# Substitutions in a minibinder against a GNAT acetyltransferase

The target was an acetyltransferase (GNAT) family protein from Bacillota.

Target sequence: MIIQYDLRKKEEYREVENLVRESFWNVYRPGCSEHYVIHVLRDDPAFIKELDFVMEKDGKLIGQNIFMKTIIEADDGRTIDVLTMGPIGITPELKRQGYGKAILDYSLEKAAEMGFAAVLFEGNIGFLWTQRLWLCKQVRNQIP

Starting binder sequence: PNYKRYLFKFSILNEDGEVLFYLYVVVFRNNPEDLSDEEEEELIKIFRKEAKKIVKKYKKRLQ

A model of the two together, with the target as the first chain:
């Protein structure tokens, strides 16, 4: 078994978008829009082309991940450059087998190597609770 | 690696206490020292404020 990571090539755009469509189809709602989201985001000025990843198993595309740059403002008026991440797509046949964690770990390592301070993402990703190297802080924010 | 990862998880709830979504934040630190309690508290305030902005955006889309 050979797992490889690379940057997404132009020739892979449609195949990657199809993988994302299959990954998210009927997961959160009937149908999905995540494949359309990654389709439009690659031309956004905030898109980070150097963090546009594909993951292959034995030469077959099985996963993908993307990042966008954004700015958050601290209370003292400082601006902080951070990344938003995702969606992470994993081929349905290989879901819940550790491949999502694998591309997440790889992606975060590459983001750290480029010098970004933080990565934000939304979801209900249970596997993050099992990582021994991460400090996990659970914060509850009740919004009316 | 020359960095540590700190994971923050924010649960965004509705009025009934049900989770609408989670916001995850991974913070990288490039020094050998652990994140101090003071630094951690400051980061929590910053990211809680950001989580509130995200909720406001979602509420606007649903209207």
């Amino acid at each position: 078994m050979i797992i490889q990571y690379d940057l997404r090539k132009k020739e892979e755009y449609r195949e990657v978008e199809n993988l994302v469509r299959e990954s998210f189809w009927n997961v959160y709602r009937p149908g999905c829009s995540e494949h359309y989201v990654i389709h439009v985001l690659r031309d956004d000025p905030a898109f980070i082309k150097e963090l546009d990843f594909v993951m292959e198993k034995d030469g077959k595309l099985i996963g993908q991940n993307i990042f966008m740059k954004t700015i958050i403002e601290a209370d003292d008026g400082r601006t902080i450059d951070v990344l938003t991440m995702g969606p992470i797509g994993i081929t349905p046949e290989l879901k819940r087998q550790g491949y999502g964690k694998a591309i997440l770990d790889y992606s975060l390592e590459k983001a750290a190597e480029m010098g970004f301070a933080a990565v934000l993402f939304e979801g209900n990703i249970g596997f993050l609770w099992t990582q021994r190297l991460w400090l996990c802080k659970q914060v509850r924010n009740q919004i009316p | 690696p020359n960095y540590k990862r700190y994971l923050f998880k924010f649960s965004i709830l509705n009025e009934d206490g049900e989770v609408l979504f989670y916001l995850y934040v991974v913070v990288f630190r490039n020094n050998p020292e652990d994140l101090s309690d003071e630094e951690e508290e400051e980061l929590i305030k910053i990211f809680r404020k950001e989580a509130k902005k995200i909720v406001k955006k979602y509420k606007k889309r649903l209207q």

Every structure and binding outcome here was predicted by computation, and none was measured.

## Design 1: Y24H, F28V, E40D

If tested, the binder with Y24H, F28V and E40D was expected to come out far behind the starting design. Originally, binder Tyr24 lay against target Phe121, Gly123 and Leu128, binder Phe28 covered a nonpolar patch around target Leu108, and binder Glu40 paired with target Lys137. The variant could not be placed reliably, and no single substitution could be blamed. The start remained the running best.

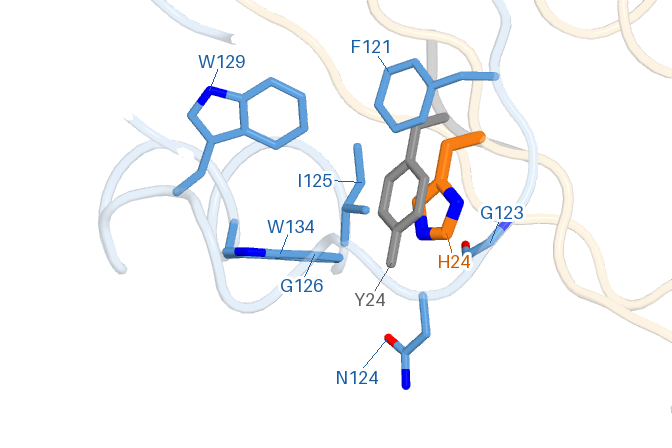
Y24H near target Phe121, Gly123 and Ile125, with the old side chain gray, the new one orange and target residues blue. Dashes in these pictures mark polar contacts in a single prediction; the text counts only contacts that most of the models share.

## Design 2: I12Q

In our computational screen, I12Q was predicted to leave binding about unchanged. Ile12, on the binder's first strand, only grazed target Asn141 and Ile143, and glutamine similarly brushed target Ile143 and Pro144. There was probably little buried surface to lose. The substitution was not kept.

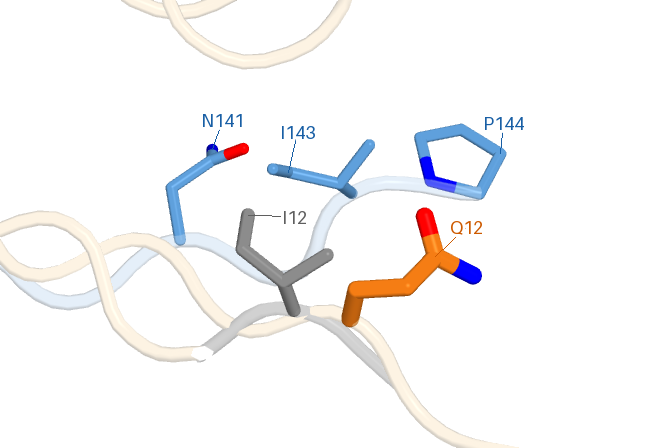
I12Q beside target Asn141, Ile143 and Pro144.

## Design 3: R5V, Y24H, E50I

With R5V, Y24H and E50I, the binder was predicted to bind far less avidly. Valine at binder position 5 gave up arginine's salt bridge to target Asp105 and its contact with target Leu108 and Trp134. Binder His24 held target Phe121 but lost Leu128, while binder Ile50 added target Leu120. The missing salt bridge was a plausible cost, though it was not isolated. The running best stood.

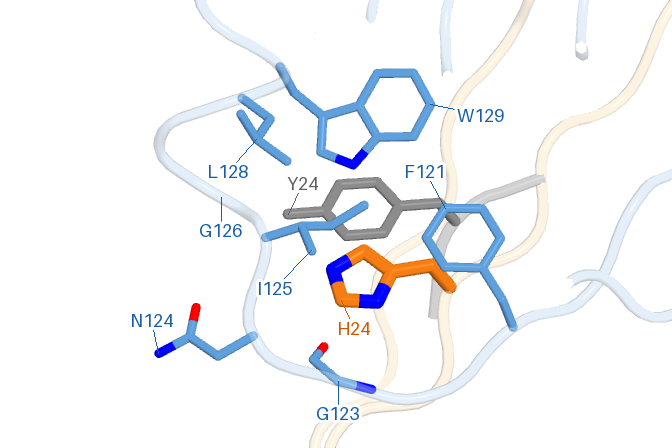
Y24H among target Phe121, Gly123, Ile125 and Leu128.

## Design 4: Y24F

In a test, Y24F was expected to finish ahead of the running best, and it was carried forward. On the binder's second strand, Phe24 kept tyrosine's backbone pairing and side-chain contact with target Phe121, but lost the hydrogen bond to the target's Ile125 backbone and the contacts with its Gly123 and Leu128. The binder settled differently, its Leu7 now pairing with the backbone of target Asn141 and its Phe10 meeting target Gln138. Removing the hydroxyl while keeping the ring may have allowed a better overall fit.

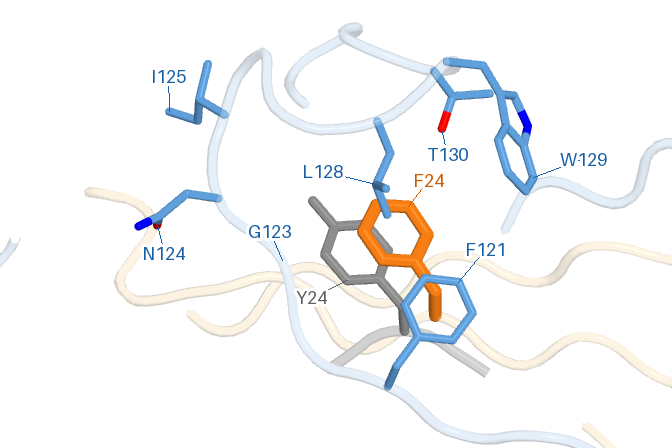
Y24F with target Phe121, Gly123, Ile125 and Leu128.

## Design 5: Y6N

The screen predicted that Y6N would weaken binding greatly, and it was dropped. Binder Tyr6 had rested against target Arg140, whereas asparagine found no lasting partner. The binder moved, losing the backbone bonds from its Arg5 to target Ile143 and from its Leu7 to target Asn141. The large ring probably helped hold the first strand in place, and asparagine generally favors strands less than tyrosine does.

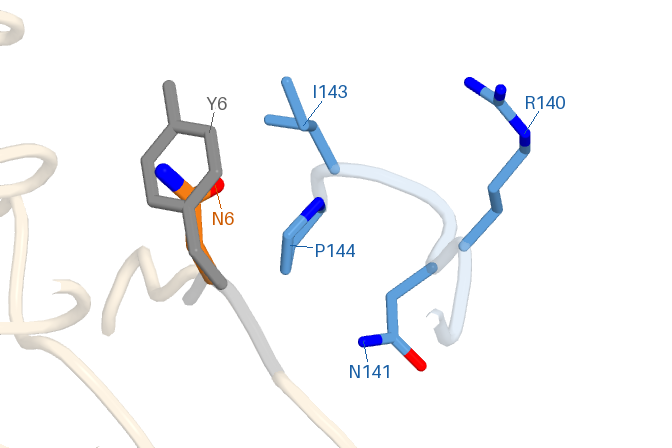
Y6N near target Arg140, Asn141 and Ile143.

## Design 6: E40D

With E40D, the modelled binder held the target less avidly. Glu40, on the binder's helix, had formed a salt bridge with target Arg140. Aspartate, one methylene shorter, paired with target Lys137 instead as the binder repositioned. Keeping the charge was apparently not enough to keep the arrangement, and Glu40 stayed.

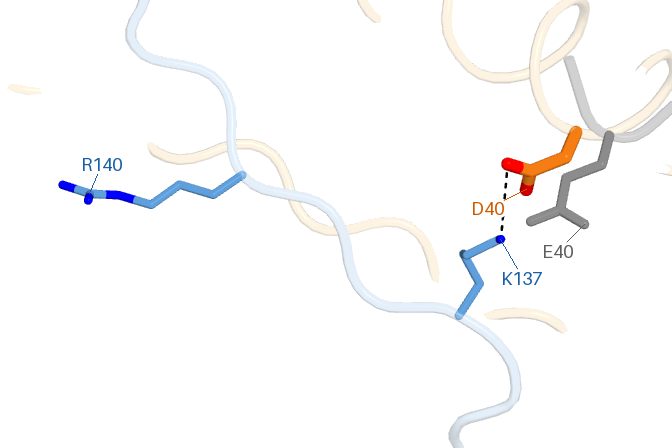
E40D with target Lys137 and Arg140.

## Design 7: E40Y

If tested, E40Y was expected to fall far behind the running best. Binder Tyr40 lost glutamate's salt bridge to target Arg140 and made no consistent contact of its own. The helix gained nonpolar contacts elsewhere, but the first strand lost backbone bonds to target Asn141 and Ile143. That loss of pairing may have outweighed the gains, and the design was discarded.

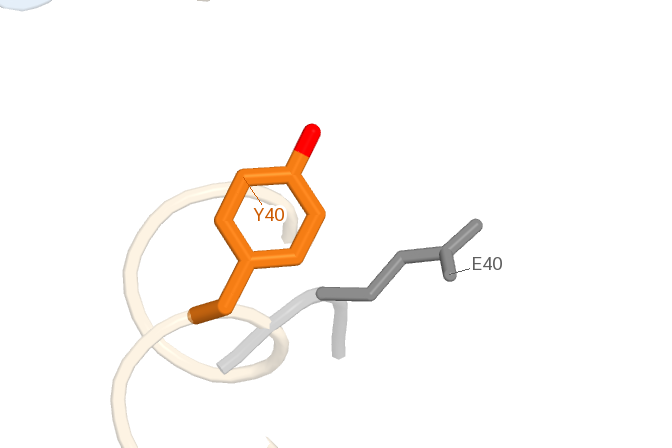
E40Y, with the old binder laid onto the new pose and no target residue near enough to draw.

## Design 8: F21Y, F24N, V25K

In our screen, F21Y, F24N and V25K together were predicted to weaken binding severely, and none was kept. These second-strand binder positions had touched target Glu122, Phe121 and Leu120, respectively. No dependable complex emerged for the variant. Asparagine and lysine seemed poor partners for nonpolar target side chains, but their separate effects were unknown.

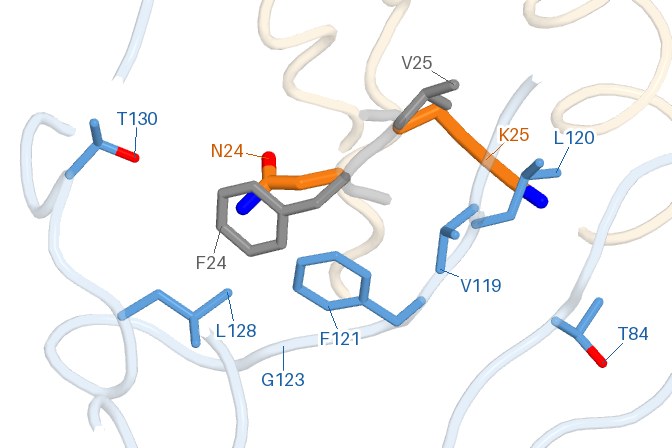
F24N and V25K near target Val119, Leu120 and Phe121, with the variant laid onto the earlier design's pose.

## Design 9: L7Q, L23I, I46W

With L7Q, L23I and I46W, the binder was expected to bind much less avidly. Binder Leu7 had leaned on target Trp129, binder Leu23 had skimmed target Leu120 and Phe121, and binder Ile46 had sat against target Ile72 and Ala74. Added polarity at position 7 or bulk at 46 could have interfered, but the variant's placement was too uncertain to tell. The running best was unchanged.

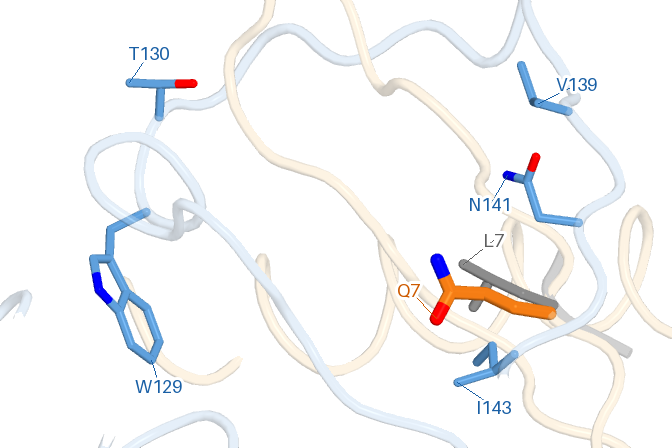
L7Q near target Trp129, Val139 and Asn141.

## Design 10: F10T

Put to a test, F10T was expected to trail the running best by a wide margin. Phe10, on the binder's first strand, had lain against target Gln138, and the threonine variant gave no trustworthy arrangement. The ring may have supported the interface, the binder's own fold or both. It was retained.

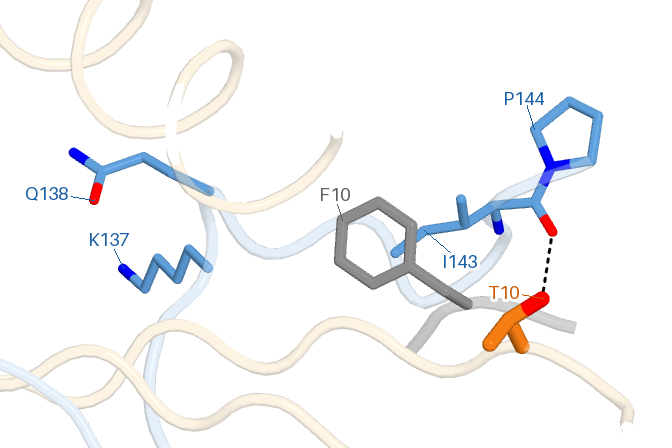
F10T beside target Lys137 and Gln138.

## Design 11: Y22E

Our screen predicted essentially unchanged binding for Y22E, which was not adopted. Binder Glu22 lost tyrosine's contact with target Gly123 and Asn124 but preserved the backbone hydrogen bond to Gly123. This second-strand position seemed to contribute mainly through its backbone, which would explain why such a different side chain was tolerated.

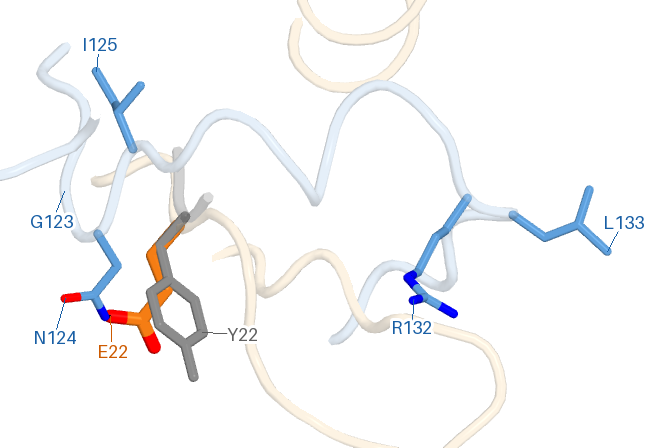
Y22E next to target Gly123, Asn124 and Ile125.

## Design 12: F21L, F24V, F28L

With F21L, F24V and F28L, predicted binding was far less avid. In a shifted complex, binder Leu21 scarcely reached target Glu122, while binder Val24 kept target Phe121 and added Ile125. Binder Leu28 still touched target Ala111 and Ala112 but no longer met Leu108 or Val119. Poorer coverage of that patch was a possible cause, although all three rings were removed together. The design was set aside.

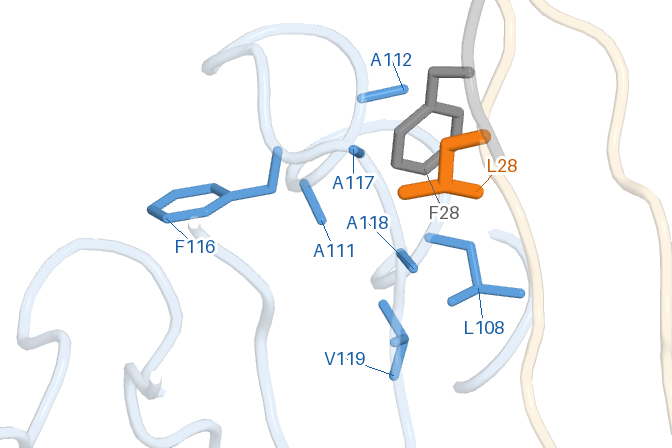
F28L with target Leu108, Ala111, Ala112 and Val119.

## Design 13: Y3F, E40D, Y58K

If tested, Y3F, E40D and Y58K together were expected to come out about level with the running best. Binder Phe3 kept target Ala112 and added Glu113, and binder Asp40 again switched from target Arg140 to Lys137. Binder Lys58 replaced tyrosine's hydrogen bond to target Glu122 with a salt bridge. Since E40D alone had been unfavorable, its companions may have offset the cost. None was carried forward.

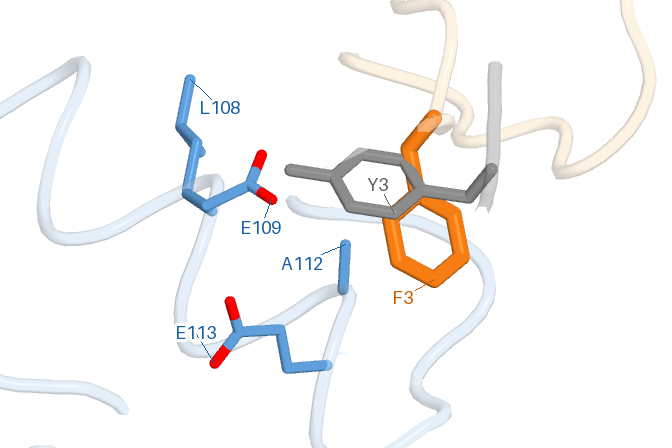
Y3F near target Glu109, Ala112 and Glu113.

## Design 14: P1S, E42D, I44D

In our computational screen, P1S, E42D and I44D were predicted to strengthen binding, and all three joined Y24F in the running best. Binder position 1 made no persistent contact before or after. On the binder's helix, Asp42 kept the salt bridge to target Arg78 without glutamate's close approach to the like charge of target Asp76. Binder Asp44 hydrogen-bonded to target Gln138, which isoleucine had only rested against.

The binder also resettled, bringing its Arg5, Leu23 and Ile46 against target Leu108, Leu120 and Ile80, respectively. Reduced repulsion and the new hydrogen bond could both have helped, but their shares could not be separated.

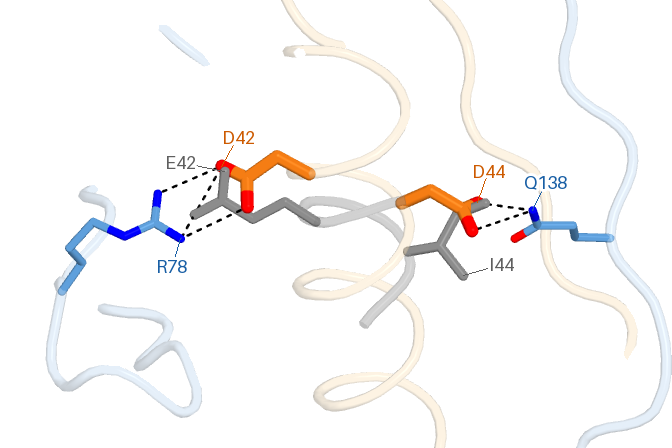
E42D and I44D with target Arg78 and Gln138.

## Design 15: L13W

With L13W, the binder was predicted to bind less avidly. Binder Leu13 had paired with the backbone of target Trp134 and touched target Cys136. Tryptophan lost both and made only glancing contact with target Arg140 through Ile143. The indole was perhaps too bulky for this end of the first strand, and leucine stayed.

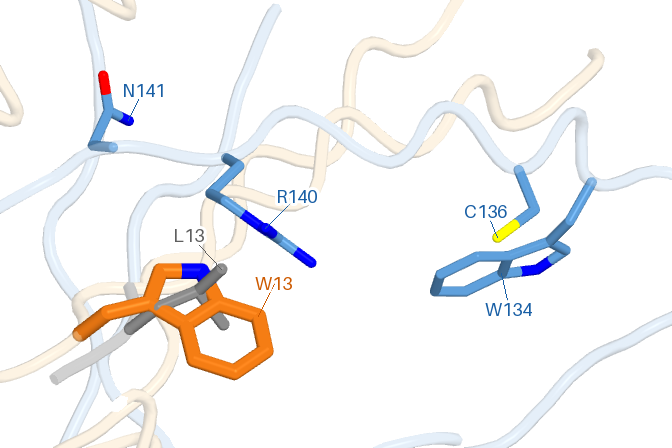
L13W among target Trp134, Cys136, Arg140 and Asn141.

## Design 16: Y3F, F21S, E40T

In a test, Y3F, F21S and E40T were expected to roughly match the running best. Binder Phe3 traded target Glu109 for Glu113. Binder Ser21 exchanged nonpolar contact with target Ile125 and Leu128 for hydrogen bonds to target Glu122 and the Gly123 backbone. Binder Thr40 lost the salt bridge to target Arg140, while binder Lys57 gained one to target Glu122. Gains and losses apparently balanced, and the set was not kept.

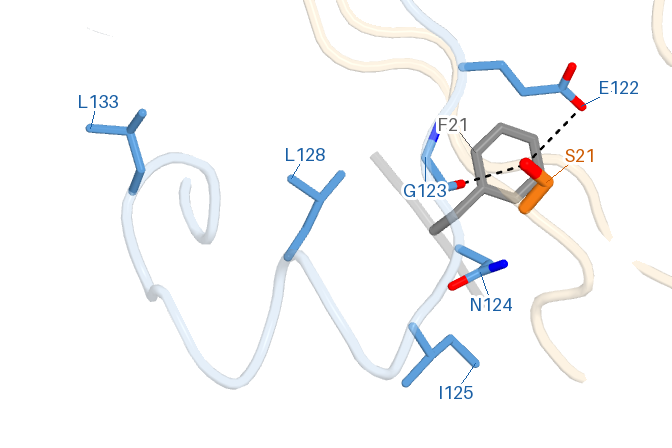
F21S near target Glu122, Gly123, Ile125 and Leu128.

## Design 17: Y6N

Screened on the updated running best, Y6N was again predicted to weaken binding sharply. Binder Tyr6 now lay against target Gln142, and asparagine once more had no stable contact. Binder Leu23 also lost its hold on target Leu120. A large penalty in both arrangements suggested that tyrosine's value extended beyond any particular partner, and it was retained.

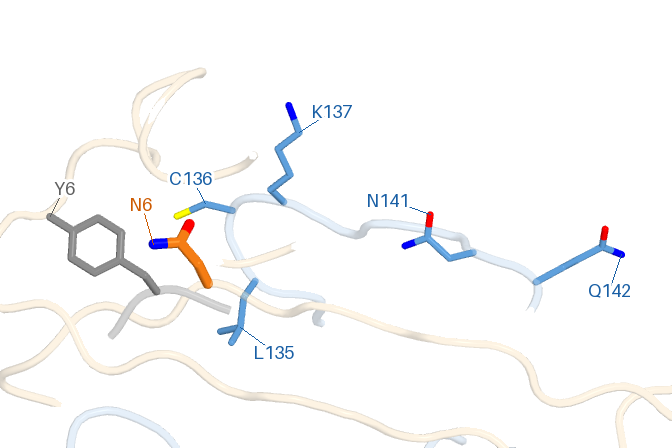
Y6N with target Lys137, Asn141 and Gln142.

## Design 18: V26W

With V26W, the binder was expected to bind less avidly, and the substitution was rejected. Binder Trp26 kept valine's backbone bond to target Val119 and contact with target Phe121, and also reached target Met85, Leu104 and Leu108. Elsewhere, binder Lys9 lost its backbone bond to target Val139 as binder Leu7 gained one to target Arg140, and binder Leu23 left target Leu120. Accommodating the larger ring may have cost more across the strands than it gained locally.

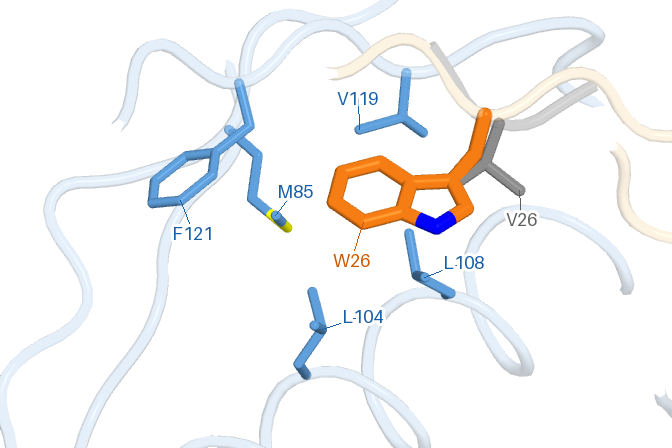
V26W among target Met85, Leu104, Leu108, Val119 and Phe121.

## The final design

The best design overall was design 14, carrying P1S, Y24F, E42D and I44D. It was predicted to bind far better than the start, with a confidently modelled interface.

Final binder sequence: SNYKRYLFKFSILNEDGEVLFYLFVVVFRNNPEDLSDEEEEDLDKIFRKEAKKIVKKYKKRLQ

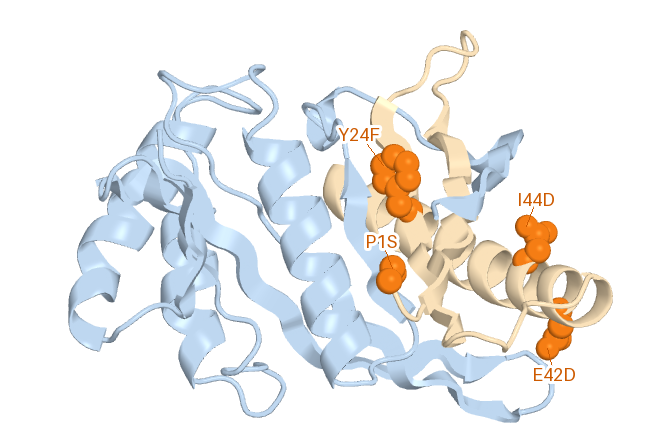
The whole final complex, with the target pale blue, the binder pale orange and side chains that differ from the start as orange spheres.

## What this target wanted from a binder

The predictions favored a binder that paired backbone to backbone with two stretches of the target. Binder positions 5 to 13 ran along target Ile143 back to Trp134, and binder positions 22 to 28 along target Gly123 back to Ala117.

Single substitutions supported aromatic rings at binder positions 6 and 10, phenylalanine over tyrosine at 24, and moderate aliphatic side chains at 13 and 26. Binder Phe28 on the nonpolar patch around target Leu108, and binder Arg5 opposite target Asp105, also looked worth preserving, though that evidence came from combined substitutions. Binder positions 12 and 22 tolerated polar replacements when tried.

On the binder's helix, the predictions favored Glu40 facing target Arg140 and, as part of one combined change, Asp42 facing target Arg78 and Asp44 facing target Gln138. Glu40 was replaced without a net cost only alongside other substitutions.

The predictions argued against small polar residues at binder positions 6 and 10, tyrosine at 40, and tryptophan at 13 or 26. Extra nonpolar contact did not appear to pay when it came with disturbed strand pairing.